The target is a bacterial response regulator from the Telluria group, possibly a single domain of a larger protein. The binder is a nanobody of 118 residues, numbered sequentially along the chain rather than by an antibody scheme.

Target sequence: MSTHILILDDDPDVATAARLLLRRRHEQVVTLCDPAALPALLAQGPDAVPDVVLLDLNFTPGFIDGAEGLALLDLLLAQTSPPAVIAMTAYADVPLAVAALQRGAGDFITKPWDNARLVAAVDQALARRAARRTR

Starting nanobody: QVQLVESGGGLVQPGGSLRLSCVDSRSTFDIYLANWYRQAPGKERELVAALIRNGTPAYADSVKGRFTISRDNAKNTVYLQMRDLKPEDTAVYYCNLLYLGPEGYNPWGQGTQVTVSS

Folding the sequences together gives this model.
């Protein structure tokens, strides 16, 4: 199995926890804590594009309500074979979760998460992505 | 309706230079991420260069050292300076801009052809 999962979260403890959980089922789980590294990863070519991205929407502590995370979502969805994106938000940020879904995220997860829910969200994202590709 | 205007493409000999421009006259928001993609005949579109507002530019390995992405905030313009052009650089080049504004306004242009041949 060569599923490629990317975790993009600026909190390294959160990124590590998600990686350790998902590594139990998947061999290629990569974390990025700096959003500036995402364009560099994508520039490596189409084979570098992940199958699933766990995308933290809350990068900026100010009043830009997840605008950077939403822009990164749009970058990911602009790829030729776009990943399935699972948005990750603070538990009280329903408008941001709705915005991510409206822009094309496949699911969202609140932080902190239930481990079983996170694993299921990844499995469902992979299944929906595979179904789109067989049309 | 035209969202972005790419310009500066054309026919050049190997070793030549071109400067592509990308202008969005409709937006008043700051560009968060500027991207250049290219698509050669029979190939998938690939990301060539990207510039995040507060980050280091990123480049595909095939163009690193030869291409430079930049922006002029006063003119709301993004550039791709291409030097030492090679036949494998032949493609349609597309600009894509991502803003930190309200709603997901992420315009694409129609592209500008770059042809490198002897």

The site is mostly helical. The target's P35, A36, P39, A40, L42, A43, A71 and L75 offer a nonpolar surface, accompanied by the acidic E68 and D74 and the polar loop residues Q79 and T80. All structures and outcomes described here are model predictions, not laboratory measurements.

Each variant is compared with the parent sequence, meaning the best design so far. Replacements always refer to nanobody residues.

## Variant 1: Y32 and three CDR3 positions

Combining Y32→D, Y99→F, E103→G and G104→R is expected to reduce affinity. In the parent, Y32 of CDR1 rests against the target's E68 and A71, while the other three contribute little contact. Aspartate would put a negative charge beside E68, but the variant has no reliable modelled pose, and no single replacement can be blamed.

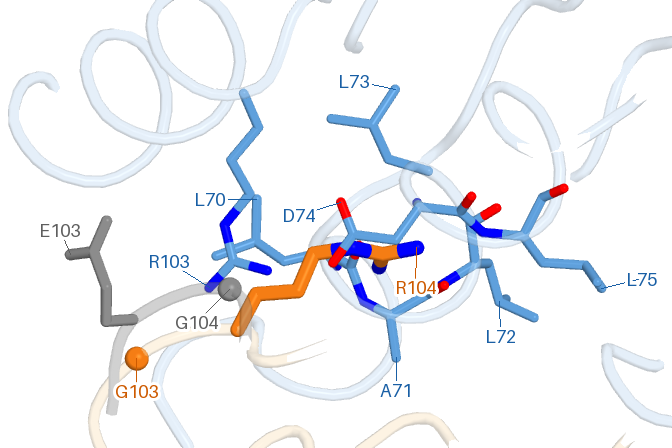
G104→R and E103→G laid onto the parent's pose near target D74 and R103, with old side chains gray, new ones orange and target residues blue. Here and below, any dashes link polar atoms that lie close in one sampled model; the text counts only contacts that most of the models share.

## Variant 2: CDR1 and CDR3 together

With Y32→P, N35→D, L100→V and N106→D, the design scores far below the parent sequence. Its placement on the target becomes uncertain. The parent's N106 hydrogen-bonds to target D74, which an aspartate might repel. Proline also removes the ring at position 32, and valine shortens the side chain lying against target A67 and E68.

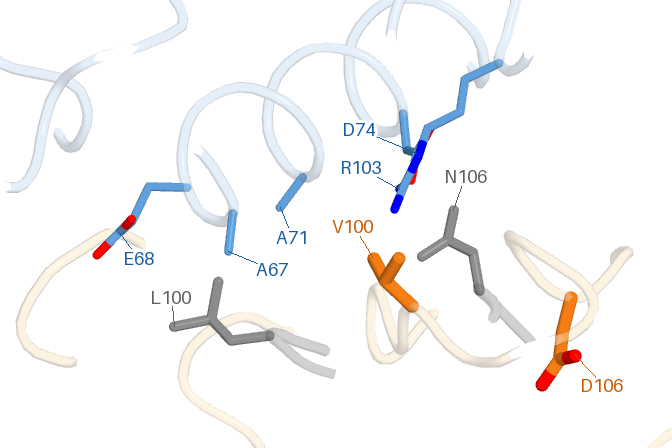
L100→V and N106→D superimposed on the parent's pose, with target A67, E68 and D74.

## Variant 3: position 99

Y99→N, in CDR3, is predicted to impair binding severely. The tyrosine has no consistent contact with the target, so contacts do not explain why the variant lacks a dependable pose. The ring may support the shape of the loop.

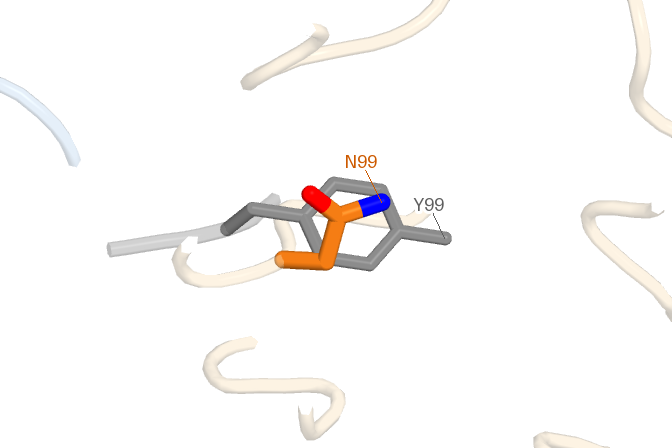
Y99→N laid onto the parent's pose, with no target residue close enough to draw.

## Variant 4: position 55

G55→F, in CDR2, ranks far worse. The glycine only grazes target A36, and the model cannot place the phenylalanine variant with confidence. A large ring may not fit here, or the loop may need a backbone conformation that glycine adopts more easily.

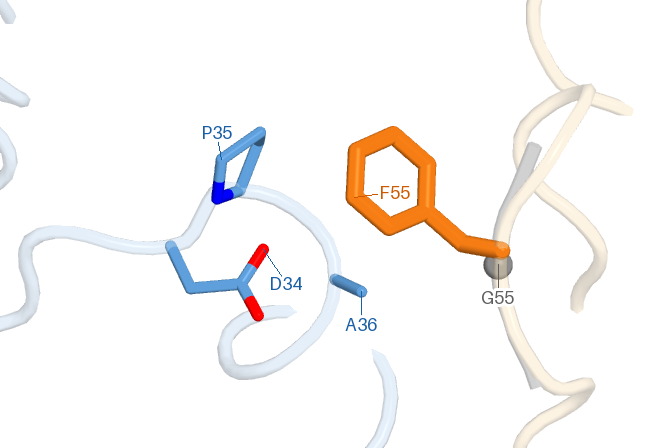
G55→F beside target D34, P35 and A36.

## Variant 5: CDR2 and CDR3 together

The set I52→D, A58→L, L100→A and E103→K is expected to reduce affinity sharply. In the parent, I52 covers target P35 and A36, and A58 sits against target P39 and A40. Adding charge and bulk at this nonpolar patch, while trimming L100, could all contribute. No trustworthy pose emerges to distinguish these explanations.

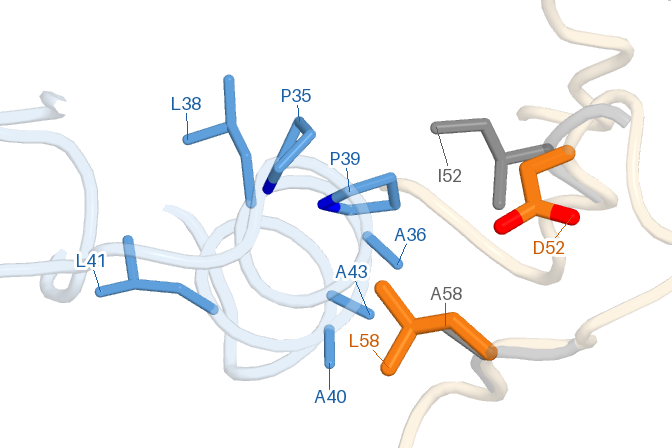
A58→L and I52→D overlaid on the parent's pose, with target P35, A36, P39 and A40.

## Variant 6: position 98

L98→I, in CDR3, is predicted to improve binding substantially. Leucine contacts only target L75, whereas isoleucine meets A71, D74 and L75. The two side chains are the same size, but isoleucine branches closer to the backbone, which appears to fit this helix face better. I98 enters the parent sequence.

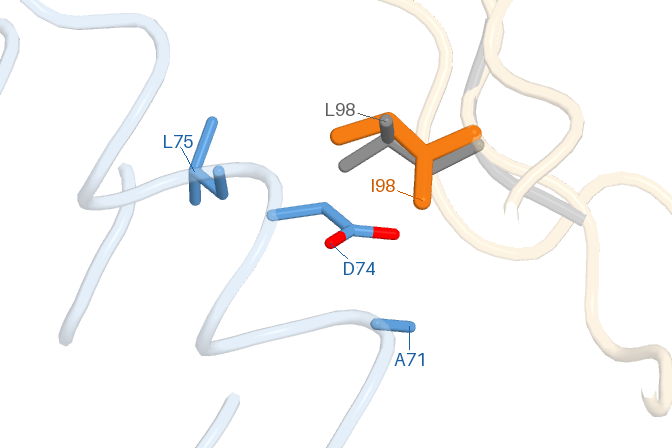
L98→I against target A71, D74 and L75.

## Variant 7: position 35

N35→I, in CDR1, scores above the parent sequence. Asparagine only brushes target L75, while isoleucine settles against it, plausibly giving that leucine a more suitable nonpolar partner. The gain comes even though framework residue L47 loses its contact with target L42. I35 is carried forward alongside I98.

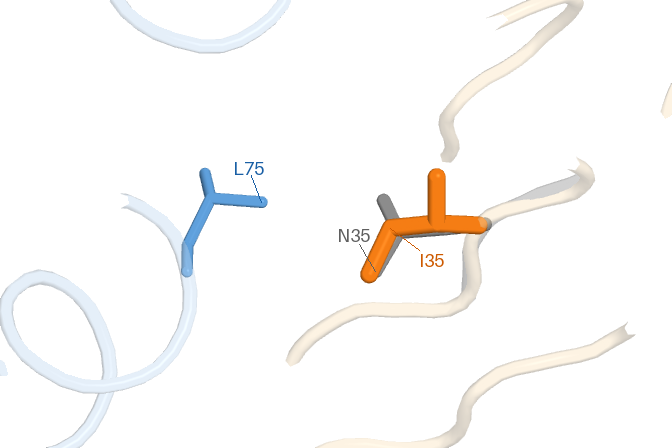
N35→I next to target L75.

## Variant 8: position 52

I52→T, in CDR2, ranks worse. The smaller, more polar threonine keeps the contact with target A36 but gives up P35, and elsewhere the nanobody's I98 loses contact with target D74. Reduced coverage may explain the drop in this background. The parent keeps I52.

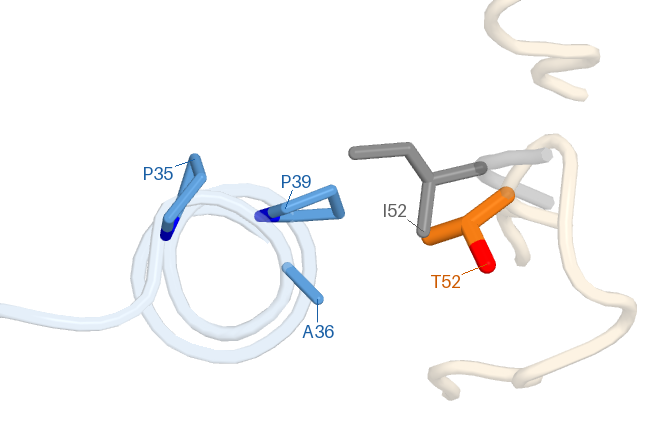
I52→T near target P35, A36 and P39.

## Variant 9: position 33

L33→F, in CDR1, scores about level with the parent sequence. Leucine touches target L75, and the larger ring adds P39, A71 and L72. Phenylalanine suits these nonpolar neighbours, but more contact does not automatically mean higher predicted affinity. The parent keeps L33.

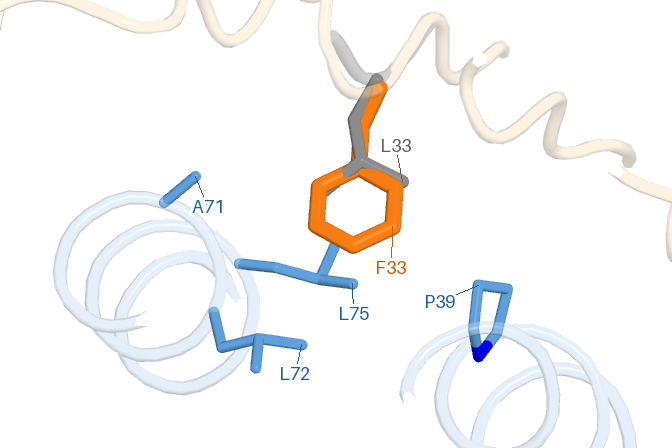
L33→F among target P39, A71, L72 and L75.

## Variant 10: position 103

E103→D, in CDR3, leaves predicted affinity essentially unchanged. Both acids make only glancing contact with the target's R103, so shortening the side chain while preserving its charge alters little. The parent stays as it is.

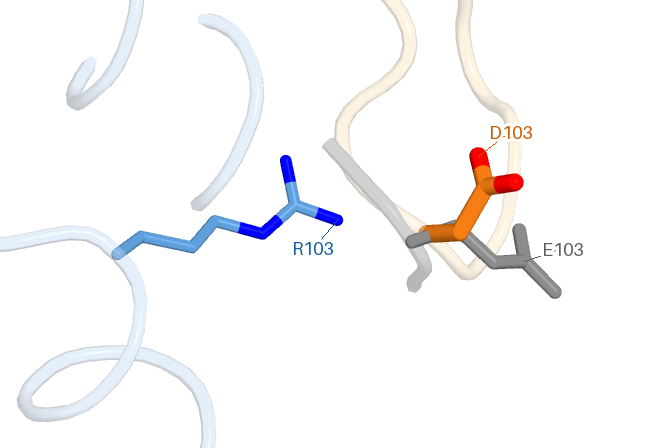
The nanobody's E103→D near the target's R103.

## Variant 11: all three loops

Together, Y32→M, I52→V, Y59→V and L100→G rank far worse. M32 keeps target E68 and A71, loses L72 and reaches F63 and A67. V52 trades target P35 for P39, and position 59 remains at the fringe of target A43. The nanobody's L33 and R53 also gain contacts, with target A71 and F63 respectively.

Glycine at 100, however, gives up the leucine's close fit against target A67 and E68, leaving only faint contacts. That loss and a more flexible CDR3 might outweigh the additions, although none of these replacements is tested alone.

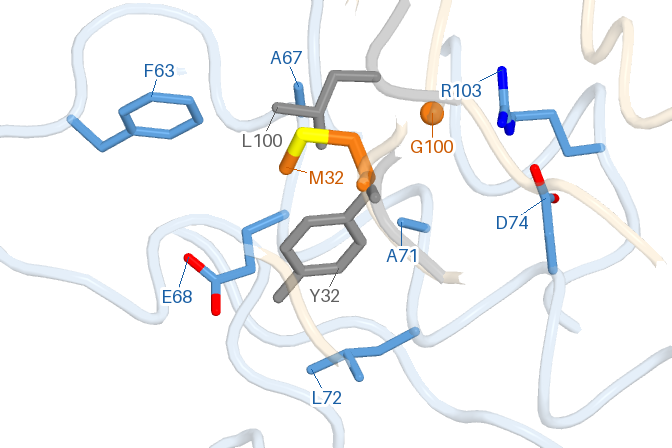
Y32→M and L100→G with target F63, A67, E68, A71 and L72.

## Variant 12: R53 and three CDR3 positions

R53→M, P102→I, G104→L and N106→E are together predicted to impair binding greatly. The parent's P102 makes a backbone hydrogen bond to target R103, and replacing it and the nearby glycine could reshape the loop. Glutamate at 106 would face the like-charged target D74, while R53 has little contact to lose. Without a reliable pose, these remain possibilities.

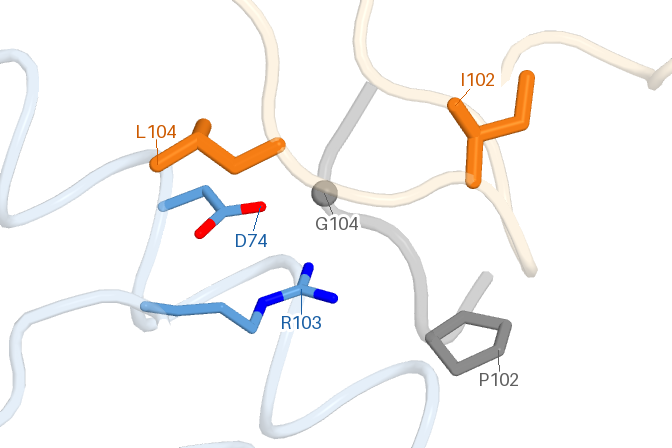
P102→I and G104→L laid onto the parent's pose beside target D74 and R103.

## Variant 13: positions 32, 53, 98 and 101

The variant carrying Y32→S, R53→K, I98→V and G101→M scores far below the parent sequence. Serine and valine shrink two side chains that cover the target helix around A71. Methionine may also disturb the backbone hydrogen bond from G101 to target R103. The modelled complex is too uncertain to separate these effects.

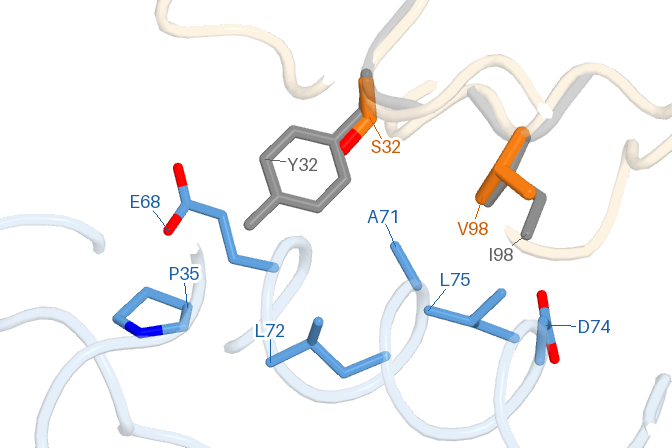
Y32→S and I98→V placed on the parent's pose, with target E68, A71, L72, D74 and L75.

## Variant 14: lysine in CDR2

I52→K is expected to reduce affinity by a wide margin. Isoleucine lies against target P35 and A36, whereas the lysine variant has no convincing pose. A long, charged side chain probably fits this nonpolar patch poorly, despite the target's D34 nearby.

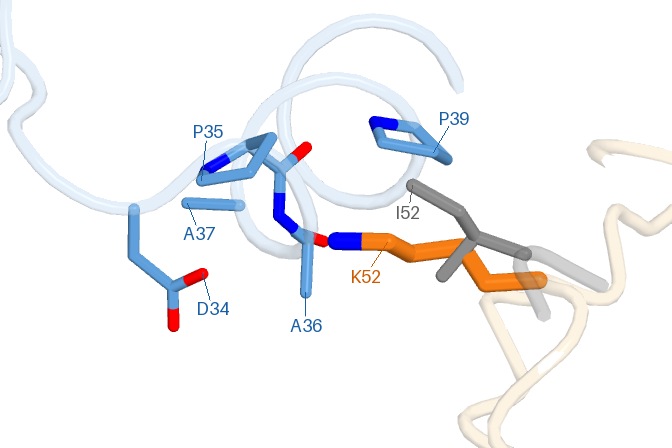
I52→K overlaid on the parent's pose near target D34, P35 and A36.

## Variant 15: positions 53, 59, 100 and 102

Introducing R53→T, Y59→Q, L100→V and P102→R gives a design that ranks far worse. The two CDR2 residues have only marginal contacts in the parent. In CDR3, valine may fall short of target A67 and E68, and arginine brings positive charge near target R103. The pose is unresolved, so the cause is too.

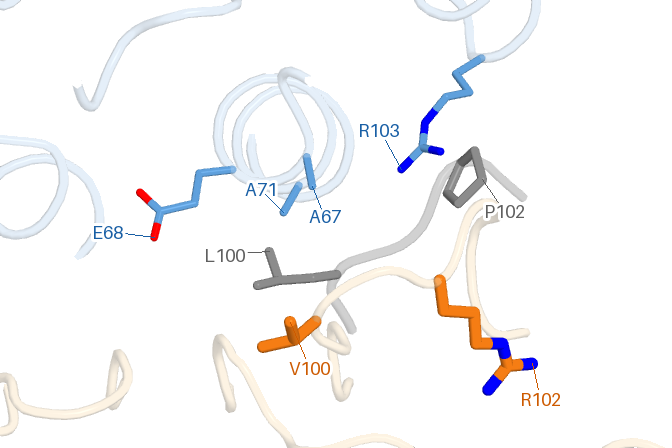
L100→V and P102→R laid onto the parent's pose with target A67, E68 and R103.

## Variant 16: positions 32, 59, 98 and 100

Y32→H, Y59→F, I98→V and L100→R score far below the parent sequence as a group. Three of them alter the side chains covering the target from A67 to L75, making them smaller or more polar. Arginine could in principle pair with target E68, but the model offers no credible pose to support that.

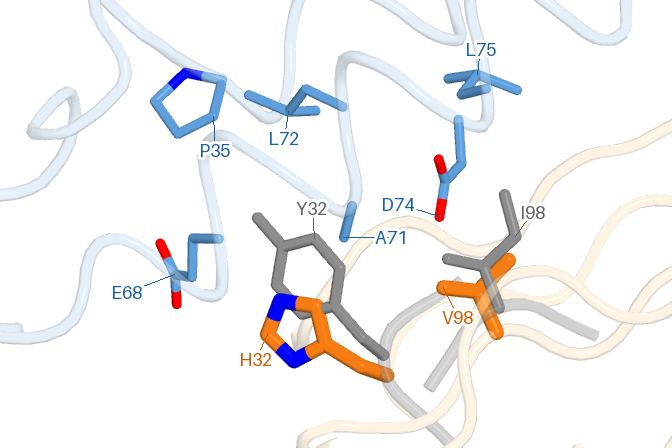
Y32→H and I98→V superimposed on the parent's pose, with target E68, A71, L72, D74 and L75.

## Variant 17: positions 33, 35, 52 and 103

The combination L33→F, I35→N, I52→T and E103→D is expected to enhance affinity. F33 adds target P39 and L72 to its contact with L75. The restored N35 only skims L75, T52 keeps target A36 but loses P35, and D103 stays peripheral. Elsewhere, the nanobody's L47 regains target L42, A50 meets target P39, and T56 meets target A36.

Separately, F33 and D103 make no clear difference, T52 ranks worse, and N35 undoes an earlier gain. Their joint benefit suggests that they depend on one another, perhaps by letting CDR2 settle differently while F33 covers L75. No one replacement earns the credit, and all four are carried forward.

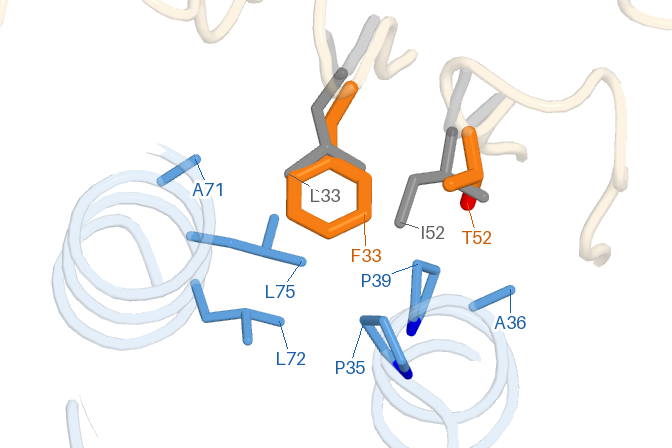
L33→F and I52→T with target P35, A36, P39, L72 and L75.

## The resulting design

Variant 17 is the best design overall. It ranks far better than the starting nanobody and has a confidently predicted interface. Its net changes are L33→F, I52→T, L98→I and E103→D.

Final nanobody: QVQLVESGGGLVQPGGSLRLSCVDSRSTFDIYFANWYRQAPGKERELVAALTRNGTPAYADSVKGRFTISRDNAKNTVYLQMRDLKPEDTAVYYCNLIYLGPDGYNPWGQGTQVTVSS

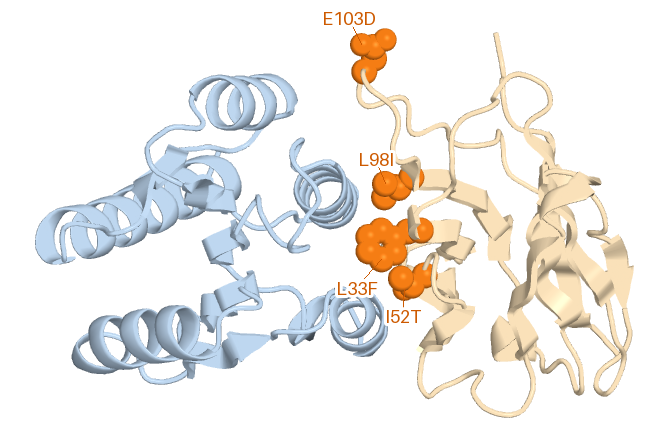
The whole final complex, with the target pale blue, the nanobody pale orange and side chains that differ from the start shown as orange spheres.

## What this target wants

The predictions favor well-fitted nonpolar side chains along the target helix from A67 to L75. Isoleucine at nanobody position 98 gives the largest gain from a single replacement, with Y32, F33 and L100 covering the neighbouring surface. Isoleucine at 35 helps alongside L33, but the best combination uses asparagine there.

The patch from target P35 to A43 is met by the nanobody's L47 and the compact, uncharged A50, T52, T56 and A58, with threonine at 52 favored only in combination. Hydrogen bonds complete the interface: nanobody N106 to target D74, Y37 to Q79, and R45 to the backbone of A78 and to T80.

The predictions argue against lysine at 52, phenylalanine at 55 and asparagine at 99. Replacing Y32 or L100, changing G101, P102 or G104, and putting an acid at 106 also look unfavorable, though that evidence comes only from variants with several replacements.